# Mutating a nanobody against adenosylmethionine decarboxylase

The target is adenosylmethionine decarboxylase from Candidatus Saccharibacteria.

Target sequence: MQDNQNKLSIVDQDSTLRIYNLDLRHKVRGLWDENIPLINHTVIEARGLPDEFLNSSKLLKDACDAFCRDTGLSVVERRIHQFEPIGKTVFYVLEESHLSMHTWPESGYLHMDLVTCTKKEKEPLDVAAIFNRHFQPSHIRYIKLKY

Starting nanobody, numbered sequentially along the chain: QVQLVESGGGLVQPGGSLRLSCAASGSIFSINVRGWYRQAPGKQRELVAHISSSDNTKYADSVKGRFTISRDNAKNTVYLQMNSLKPEDTAVYYCNELSLDTSVGYGDSLFFYNSWGQGTQVTVSS

Predicted starting complex, target first:
Amino acid sequence: MQDNQNKLSIVDQDSTLRIYNLDLRHKVRGLWDENIPLINHTVIEARGLPDEFLNSSKLLKDACDAFCRDTGLSVVERRIHQFEPIGKTVFYVLEESHLSMHTWPESGYLHMDLVTCTKKEKEPLDVAAIFNRHFQPSHIRYIKLKY
Amino acid sequence: QVQLVESGGGLVQPGGSLRLSCAASGSIFSINVRGWYRQAPGKQRELVAHISSSDNTKYADSVKGRFTISRDNAKNTVYLQMNSLKPEDTAVYYCNELSLDTSVGYGDSLFFYNSWGQGTQVTVSS
Repeated sequence: MQDNQNKLSIVDQDSTLRIYNLDLRHKVRGLWDENIPLINHTVIEARGLPDEFLNSSKLLKDACDAFCRDTGLSVVERRIHQFEPIGKTVFYVLEESHLSMHTWPESGYLHMDLVTCTKKEKEPLDVAAIFNRHFQPSHIRYIKLKY
Repeated sequence: QVQLVESGGGLVQPGGSLRLSCAASGSIFSINVRGWYRQAPGKQRELVAHISSSDNTKYADSVKGRFTISRDNAKNTVYLQMNSLKPEDTAVYYCNELSLDTSVGYGDSLFFYNSWGQGTQVTVSS
């Protein structure tokens, strides 16, 4: 099998867990391998967050700062944008690349992208535990991409 | 799906002790982080202590030296021994488990389950 990492494995269950993992490096990186960084892309989806939390720039910033500290990510710049009528986008420039969050307070939902080009990776359970400590959702989905 | 049931809360004098228990049932996974959070009135819920399936522990600074987390794998139960209790420890205590299902997945595919208990009240007052 030439590209077993191109297969998408999505489990849509009653549980709060969905796993999606894709590694394209062995298939398409021939020309692309020359001094091009490896990208680690983590997506976390969370449900069951209070709308007061998801509507608060201060609470989102405090949680995101704590998440970055505990995962060893260095924050360079922060921007928070309020959408009308509701919802926020939080964007962090990191030394390692970036982290973004998007909130839907009416649904109790938060979507997080974490993109890094570091060779060191934390174990998924460790990252999820750090996220759980600071965001405390009722449900978590975790997706990891490498390219 | 993991179900979590807390017990052991109650009313205690300052300086007293309580032991909380959190029994897990349903789908049990060997790789997990189990722990205790608490929420005092008007405050955000905060981590008190957690313990991983590899016995790594973490404690909130406010409880270090007074609280001890432990587990009994035969009973699928996590304990929080709370000593030298202070009025500031008054809160609803919630059990939490974040677990990884390694039996489902392919390559780097991972399944996490996150479960919360209903909470048990701890009140420290004279």

All structures and binding effects here come from computation, and only experiments could confirm them.

## CDR3 and the target's helix

Q: What does F112L+Y113R, in the nanobody's CDR3, do to the starting design?

A: Predicted affinity decreases sharply, so the starting sequence remains the working design. Binder F112 lies against target P124, L125, A128 and Y142, while Y113 only grazes target Q13. Leucine may cover that hydrophobic patch less well, but the variant cannot be placed reliably, and either mutation could be responsible.

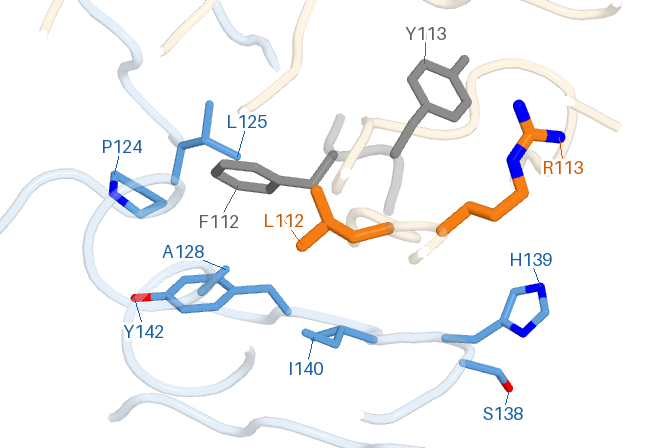
F112L+Y113R near target P124, L125, A128 and Y142, with old side chains in gray, new ones in orange and target residues in blue. In every panel, a dashed line is a polar contact in that particular model; the text follows the consensus of the predictions, so the two can differ.

Q: How does N96T+G107D fare in the same loop?

A: The predicted effect is strongly negative, and the pair is dropped. Binder N96 hydrogen-bonds to N132 on the target's helix, and G107 brushes target N21. The new contacts are uncertain, though threonine may be too short for that bond, and aspartate may restrict the loop.

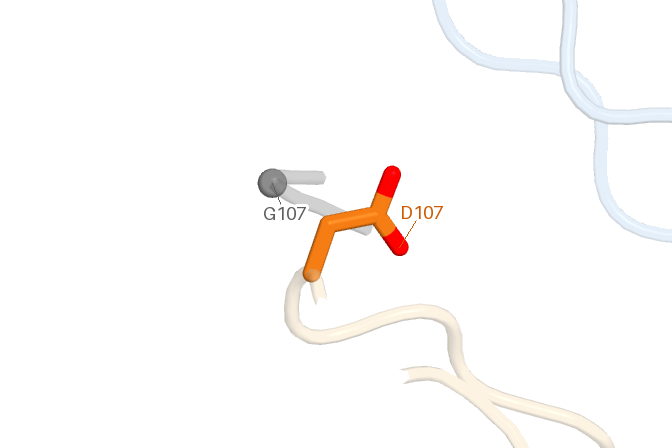
G107D overlaid on the earlier pose, with no target residue near enough to draw.

Q: What if two CDR3 residues become valine, in Y106V+L110V?

A: The variant underperforms in silico and is set aside. Binder Y106 rests on target N4, and L110 on target P124. Shorter side chains might fail to reach these partners, but no dependable model of the complex confirms this.

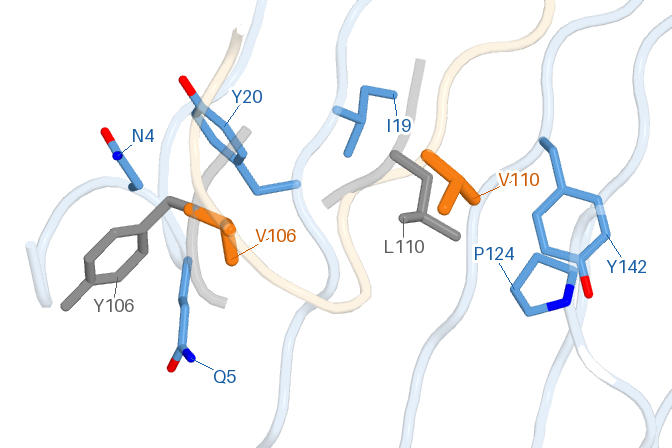
Y106V+L110V with target N4, I19, P124 and Y142.

Q: What follows from L98E+F112G?

A: Predicted binding is much weaker, and neither mutation is kept. Binder L98 covers target A128 and A129, beside the patch under F112. The variant's position is unresolved, but a charge facing these alanines and the loss of the aromatic ring could each disrupt the packing.

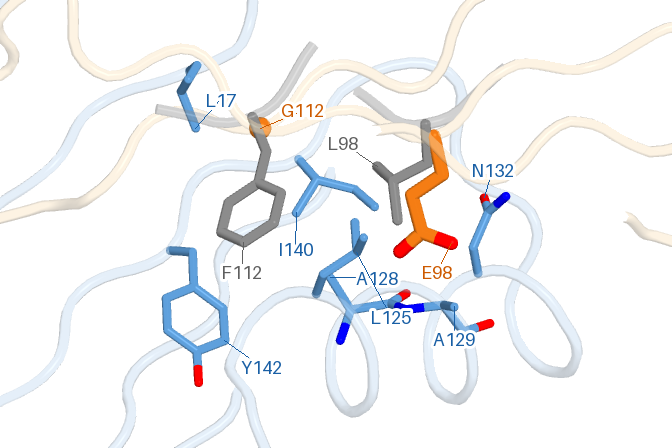
L98E+F112G overlaid on the earlier pose, near target L125, A128, A129 and Y142.

Q: How does the nanobody respond to F112I+N114Y?

A: This step is predicted to be very damaging and is discarded. Binder N114 hydrogen-bonds to target N132 and to the backbone of target P137. A bulky tyrosine probably cannot reproduce those bonds, and isoleucine lacks the flat face of F112, although the resulting arrangement is unclear.

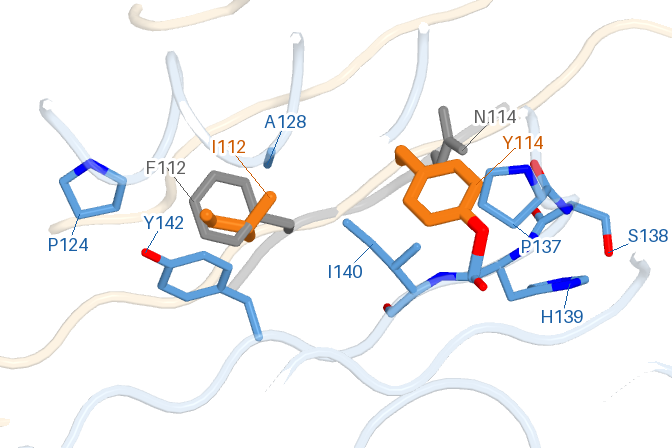
F112I+N114Y with target P124, A128, P137 and Y142.

Q: What is the effect of L98H+V104A?

A: Predicted affinity decreases steeply, leaving the working design unchanged. Binder V104 has no lasting contact with the target, so suspicion falls on the polar histidine facing target A128 and A129. That remains an inference, since the mutations come together and yield no trustworthy placement.

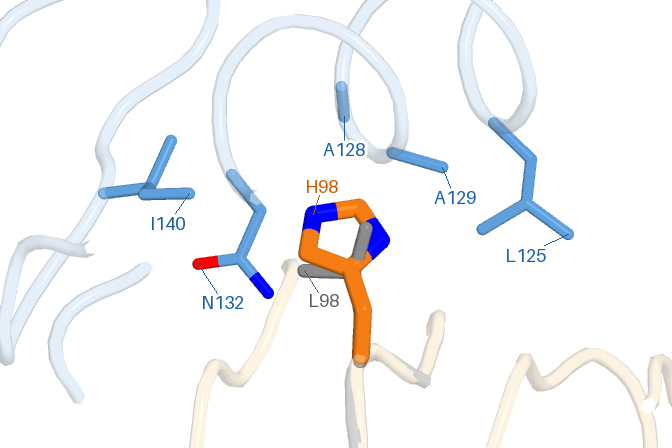
L98H overlaid on the earlier pose, near target A128, A129 and N132.

Q: What about V33T+L98A, which spans CDR1 and CDR3?

A: It underperforms badly in silico and is not retained. Binder V33 touches target L125, a helical turn from the alanines under L98. Adding a hydroxyl and trimming the leucine may both erode this nonpolar contact, though the new geometry is in doubt.

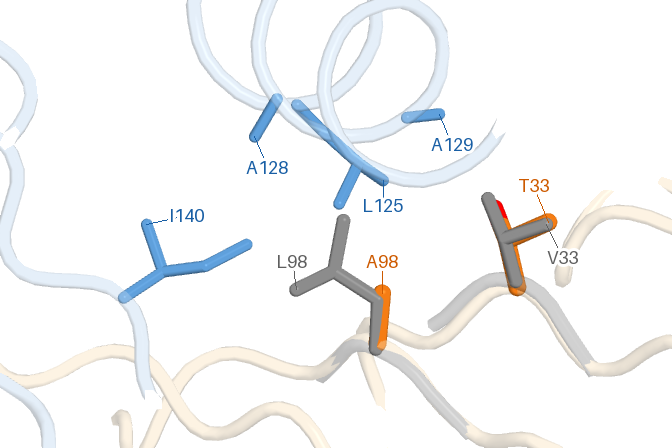
V33T+L98A overlaid on the earlier pose, near target L125, A128 and A129.

Q: How does F111V+F112L compare with the working design?

A: Predicted binding is weaker, so the pair is rejected, and its contacts cannot be assigned. Binder F111 has no stable partner, whereas F112 again gives up its ring at the target's hydrophobic patch. The loss is smaller than with F112L+Y113R, suggesting that the accompanying mutation matters.

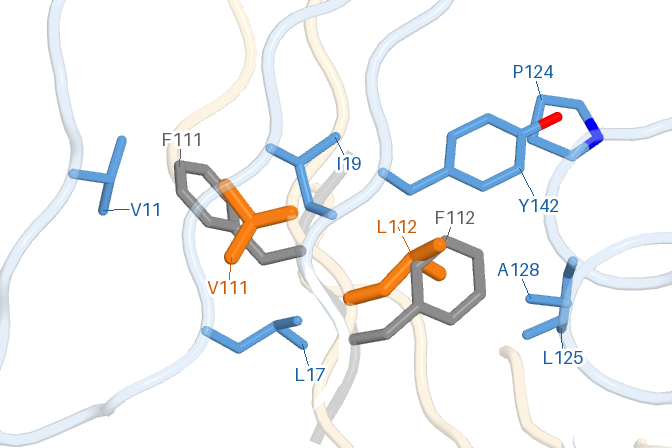
F111V+F112L with target I19, P124, L125 and Y142.

Q: What happens with N114Q alone?

A: The predicted effect is negative and large, so asparagine stays. Glutamine keeps the amide but adds a methylene group, and the nanobody no longer settles into a clear position. The hydrogen bonds to target N132 and P137 probably depend on asparagine's exact reach.

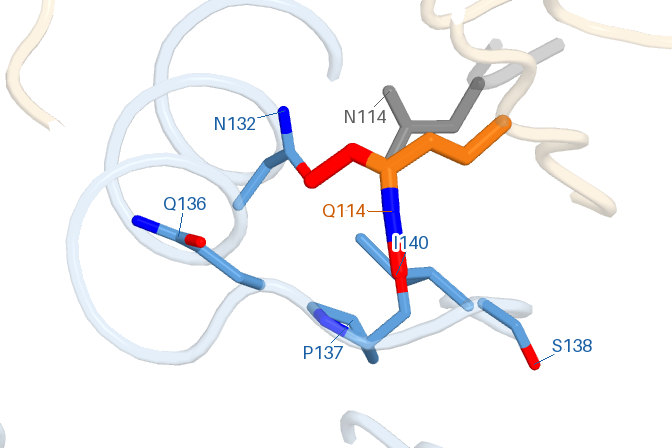
N114Q with target N132, Q136, P137 and S138.

Q: Where does F111V+F112S lead?

A: Predicted affinity decreases greatly, and the variant is left behind. It differs from the less damaging F111V+F112L only at binder position 112. Neither has a reliable structure, but the comparison suggests that leucine preserves some packing around target P124 and Y142 that a small, polar serine cannot.

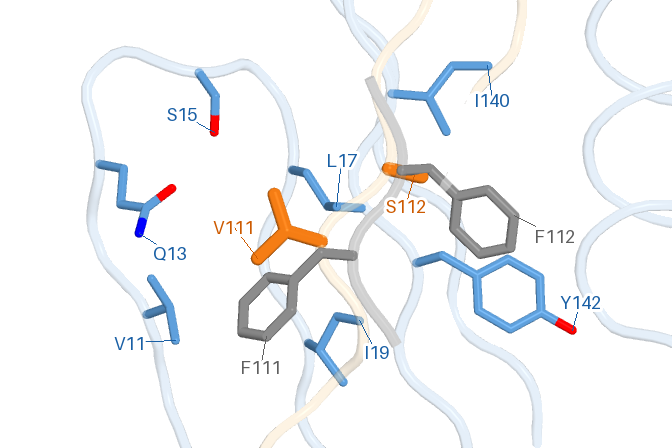
F111V+F112S overlaid on the earlier pose, near target L17, I19, I140 and Y142.

Q: What does N96I do by itself?

A: It is predicted to be highly damaging and is not adopted. An isoleucine side chain cannot hydrogen-bond to target N132. Although the variant's contacts are unknown, the result fits a need for the amide here, as does the earlier pair containing N96T.

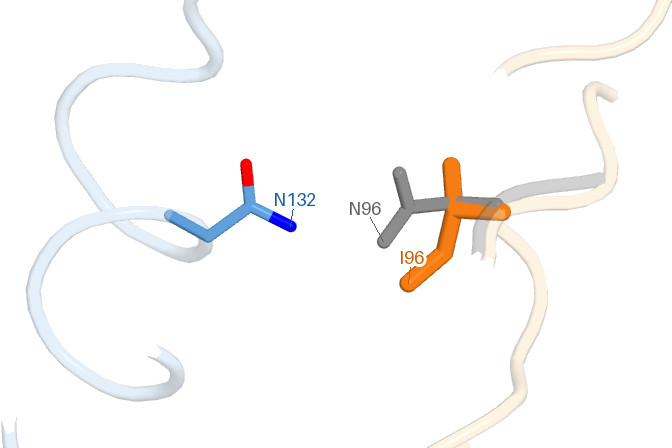
N96I overlaid on the earlier pose, beside target N132.

## CDR3 and the target's strand

Q: What comes of the single mutation F111H?

A: Predicted affinity increases greatly, and F111H enters the working design. Where phenylalanine has no consistent contact, histidine hydrogen-bonds to target H139 and lies against H139 and R141. A ring with polar nitrogens seems better suited to this polar face of the strand. The nanobody also shifts, bringing its L98 against target N132 while its R45 loses packing with target Q136.

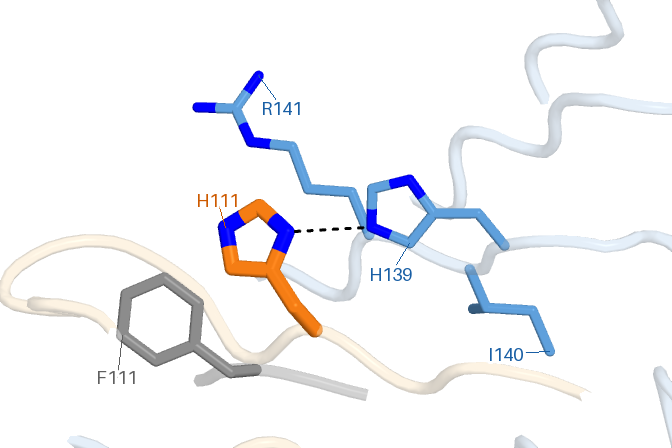
F111H with target H139, I140 and R141, the old binder overlaid on the new pose.

Q: With H111 in place, how does the neighbouring L110Y perform?

A: Predicted binding is weaker, and leucine is retained. Both residues contact target P124 and Y142 and share a backbone hydrogen bond with Y142, but the nanobody moves. Binder D108 gains contacts with target K144, and R45 regains packing with target Q136. Meanwhile binder I31 and L98 lose their packing with target L125 and N132, and S109 loses a hydrogen bond to target R141. These losses may outweigh the gains.

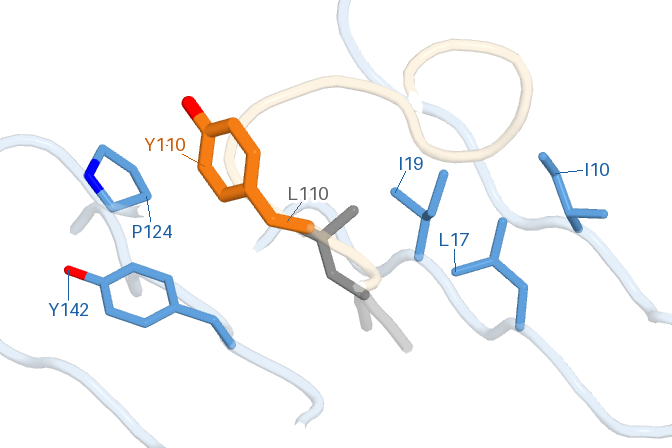
L110Y with target I19, P124 and Y142.

## CDR2 and CDR3 around the target's arginines

Q: What results from K58E+Y113K, in CDR2 and CDR3?

A: The pair is predicted to be advantageous and joins F111H in the working design. Binder K58 holds a positive charge near target R133, so glutamate plausibly relieves repulsion, even though it makes only glancing contact. Binder Y113, by now resting on target H139, becomes a lysine that just skims target S138. Neither mutation can be credited separately.

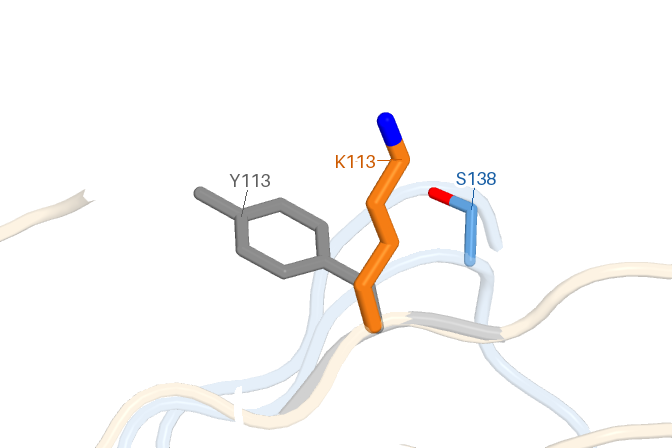
Y113K beside target S138, the old binder overlaid on the new pose.

Q: How does L110Y behave in this new background?

A: It underperforms in silico again and is dropped. Tyrosine keeps the contacts with target P124 and Y142 but lacks leucine's contact with target Y20. Binder V33 and K113 gain packing with target A129 and H139. However, binder D108 loses its salt bridge to target R141, S109 its packing with target I143, and H111 its hydrogen bond to target H139. The larger ring seems to unsettle its neighbours.

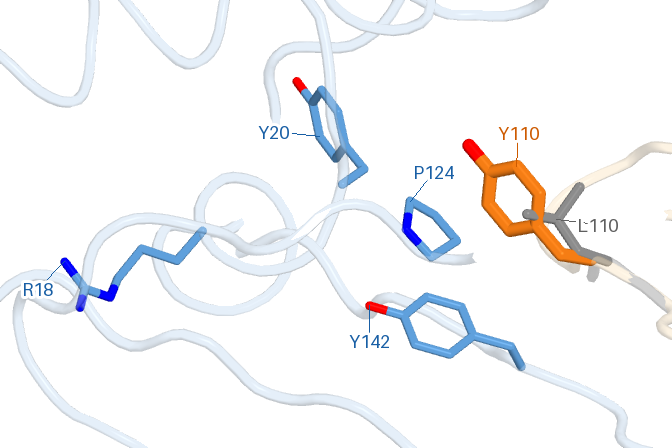
L110Y with target R18, Y20, P124 and Y142.

Q: What does T57I do in CDR2?

A: It is predicted to be tolerated, with essentially no change, and is not carried forward. Neither side chain steadily touches the target, which probably explains the indifference. Binder V33 picks up a contact with target A129 without evident benefit.

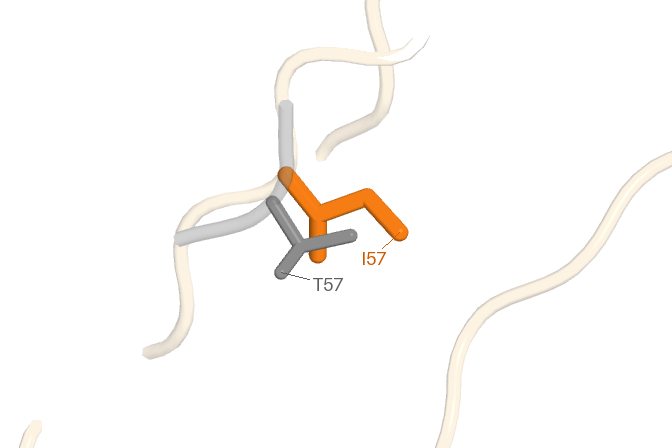
T57I, with no target residue within drawing distance.

Q: How does S109T in CDR3 turn out?

A: The predicted effect is negative, so serine stays. Binder S109 hydrogen-bonds to target R141 and nestles against R141 and I143, whereas threonine keeps only the I143 contact. The salt bridge from binder D108 to R141 also disappears, suggesting that one extra methyl group disturbs the arrangement around this arginine.

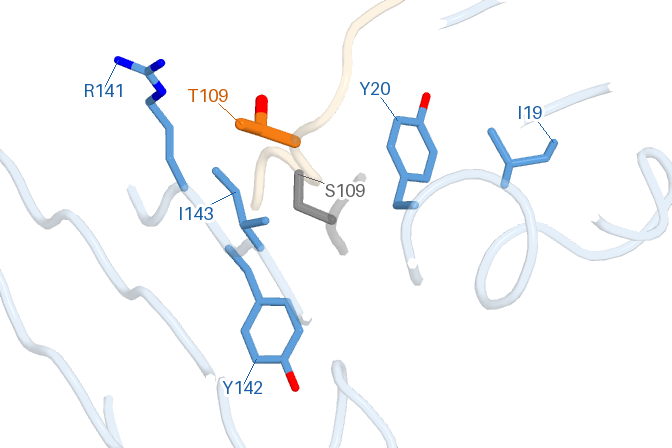
S109T with target R141, Y142 and I143.

## The interface as a whole

The best design carries K58E+F111H+Y113K. It far outperforms the start in silico, and its interface is modelled with confidence.

Final nanobody: QVQLVESGGGLVQPGGSLRLSCAASGSIFSINVRGWYRQAPGKQRELVAHISSSDNTEYADSVKGRFTISRDNAKNTVYLQMNSLKPEDTAVYYCNELSLDTSVGYGDSLHFKNSWGQGTQVTVSS

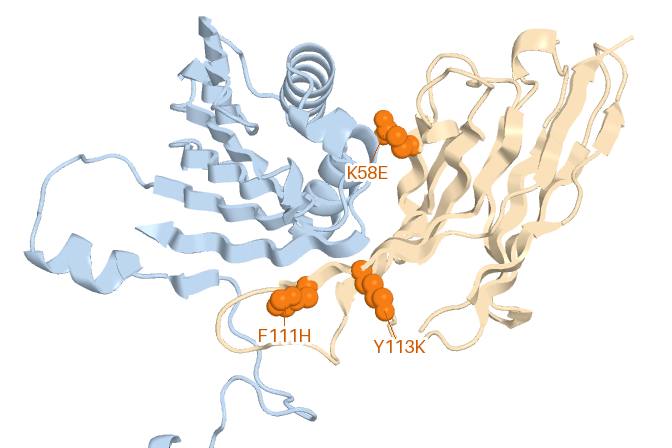
The final complex, with the target in pale blue, the binder in pale orange and the side chains of K58E+F111H+Y113K as orange spheres.

The predictions favor hydrophobic cover for the target's helix: binder I31 and V33 on target L125, L98 on target A128, and an aromatic F112 between helix and strand. They also favor asparagines at binder positions 96 and 114 for bonding to target N132. Framework residues Y37, R45, L47 and W116 add contacts around target R133 and Q136, though no step tests them.

Along the strand, binder L110, F112 and N114 form backbone hydrogen bonds with target Y142, I140 and S138. The preferred side chains here are leucine at 110, histidine at 111 for target H139, and serine at 109, which joins binder D108 in holding target R141.

The computed results argue against small or polar replacements for binder L98 and F112, against replacing either asparagine, and against added bulk at 109 or 110. More tentatively, they favor keeping positive charge away from target R133.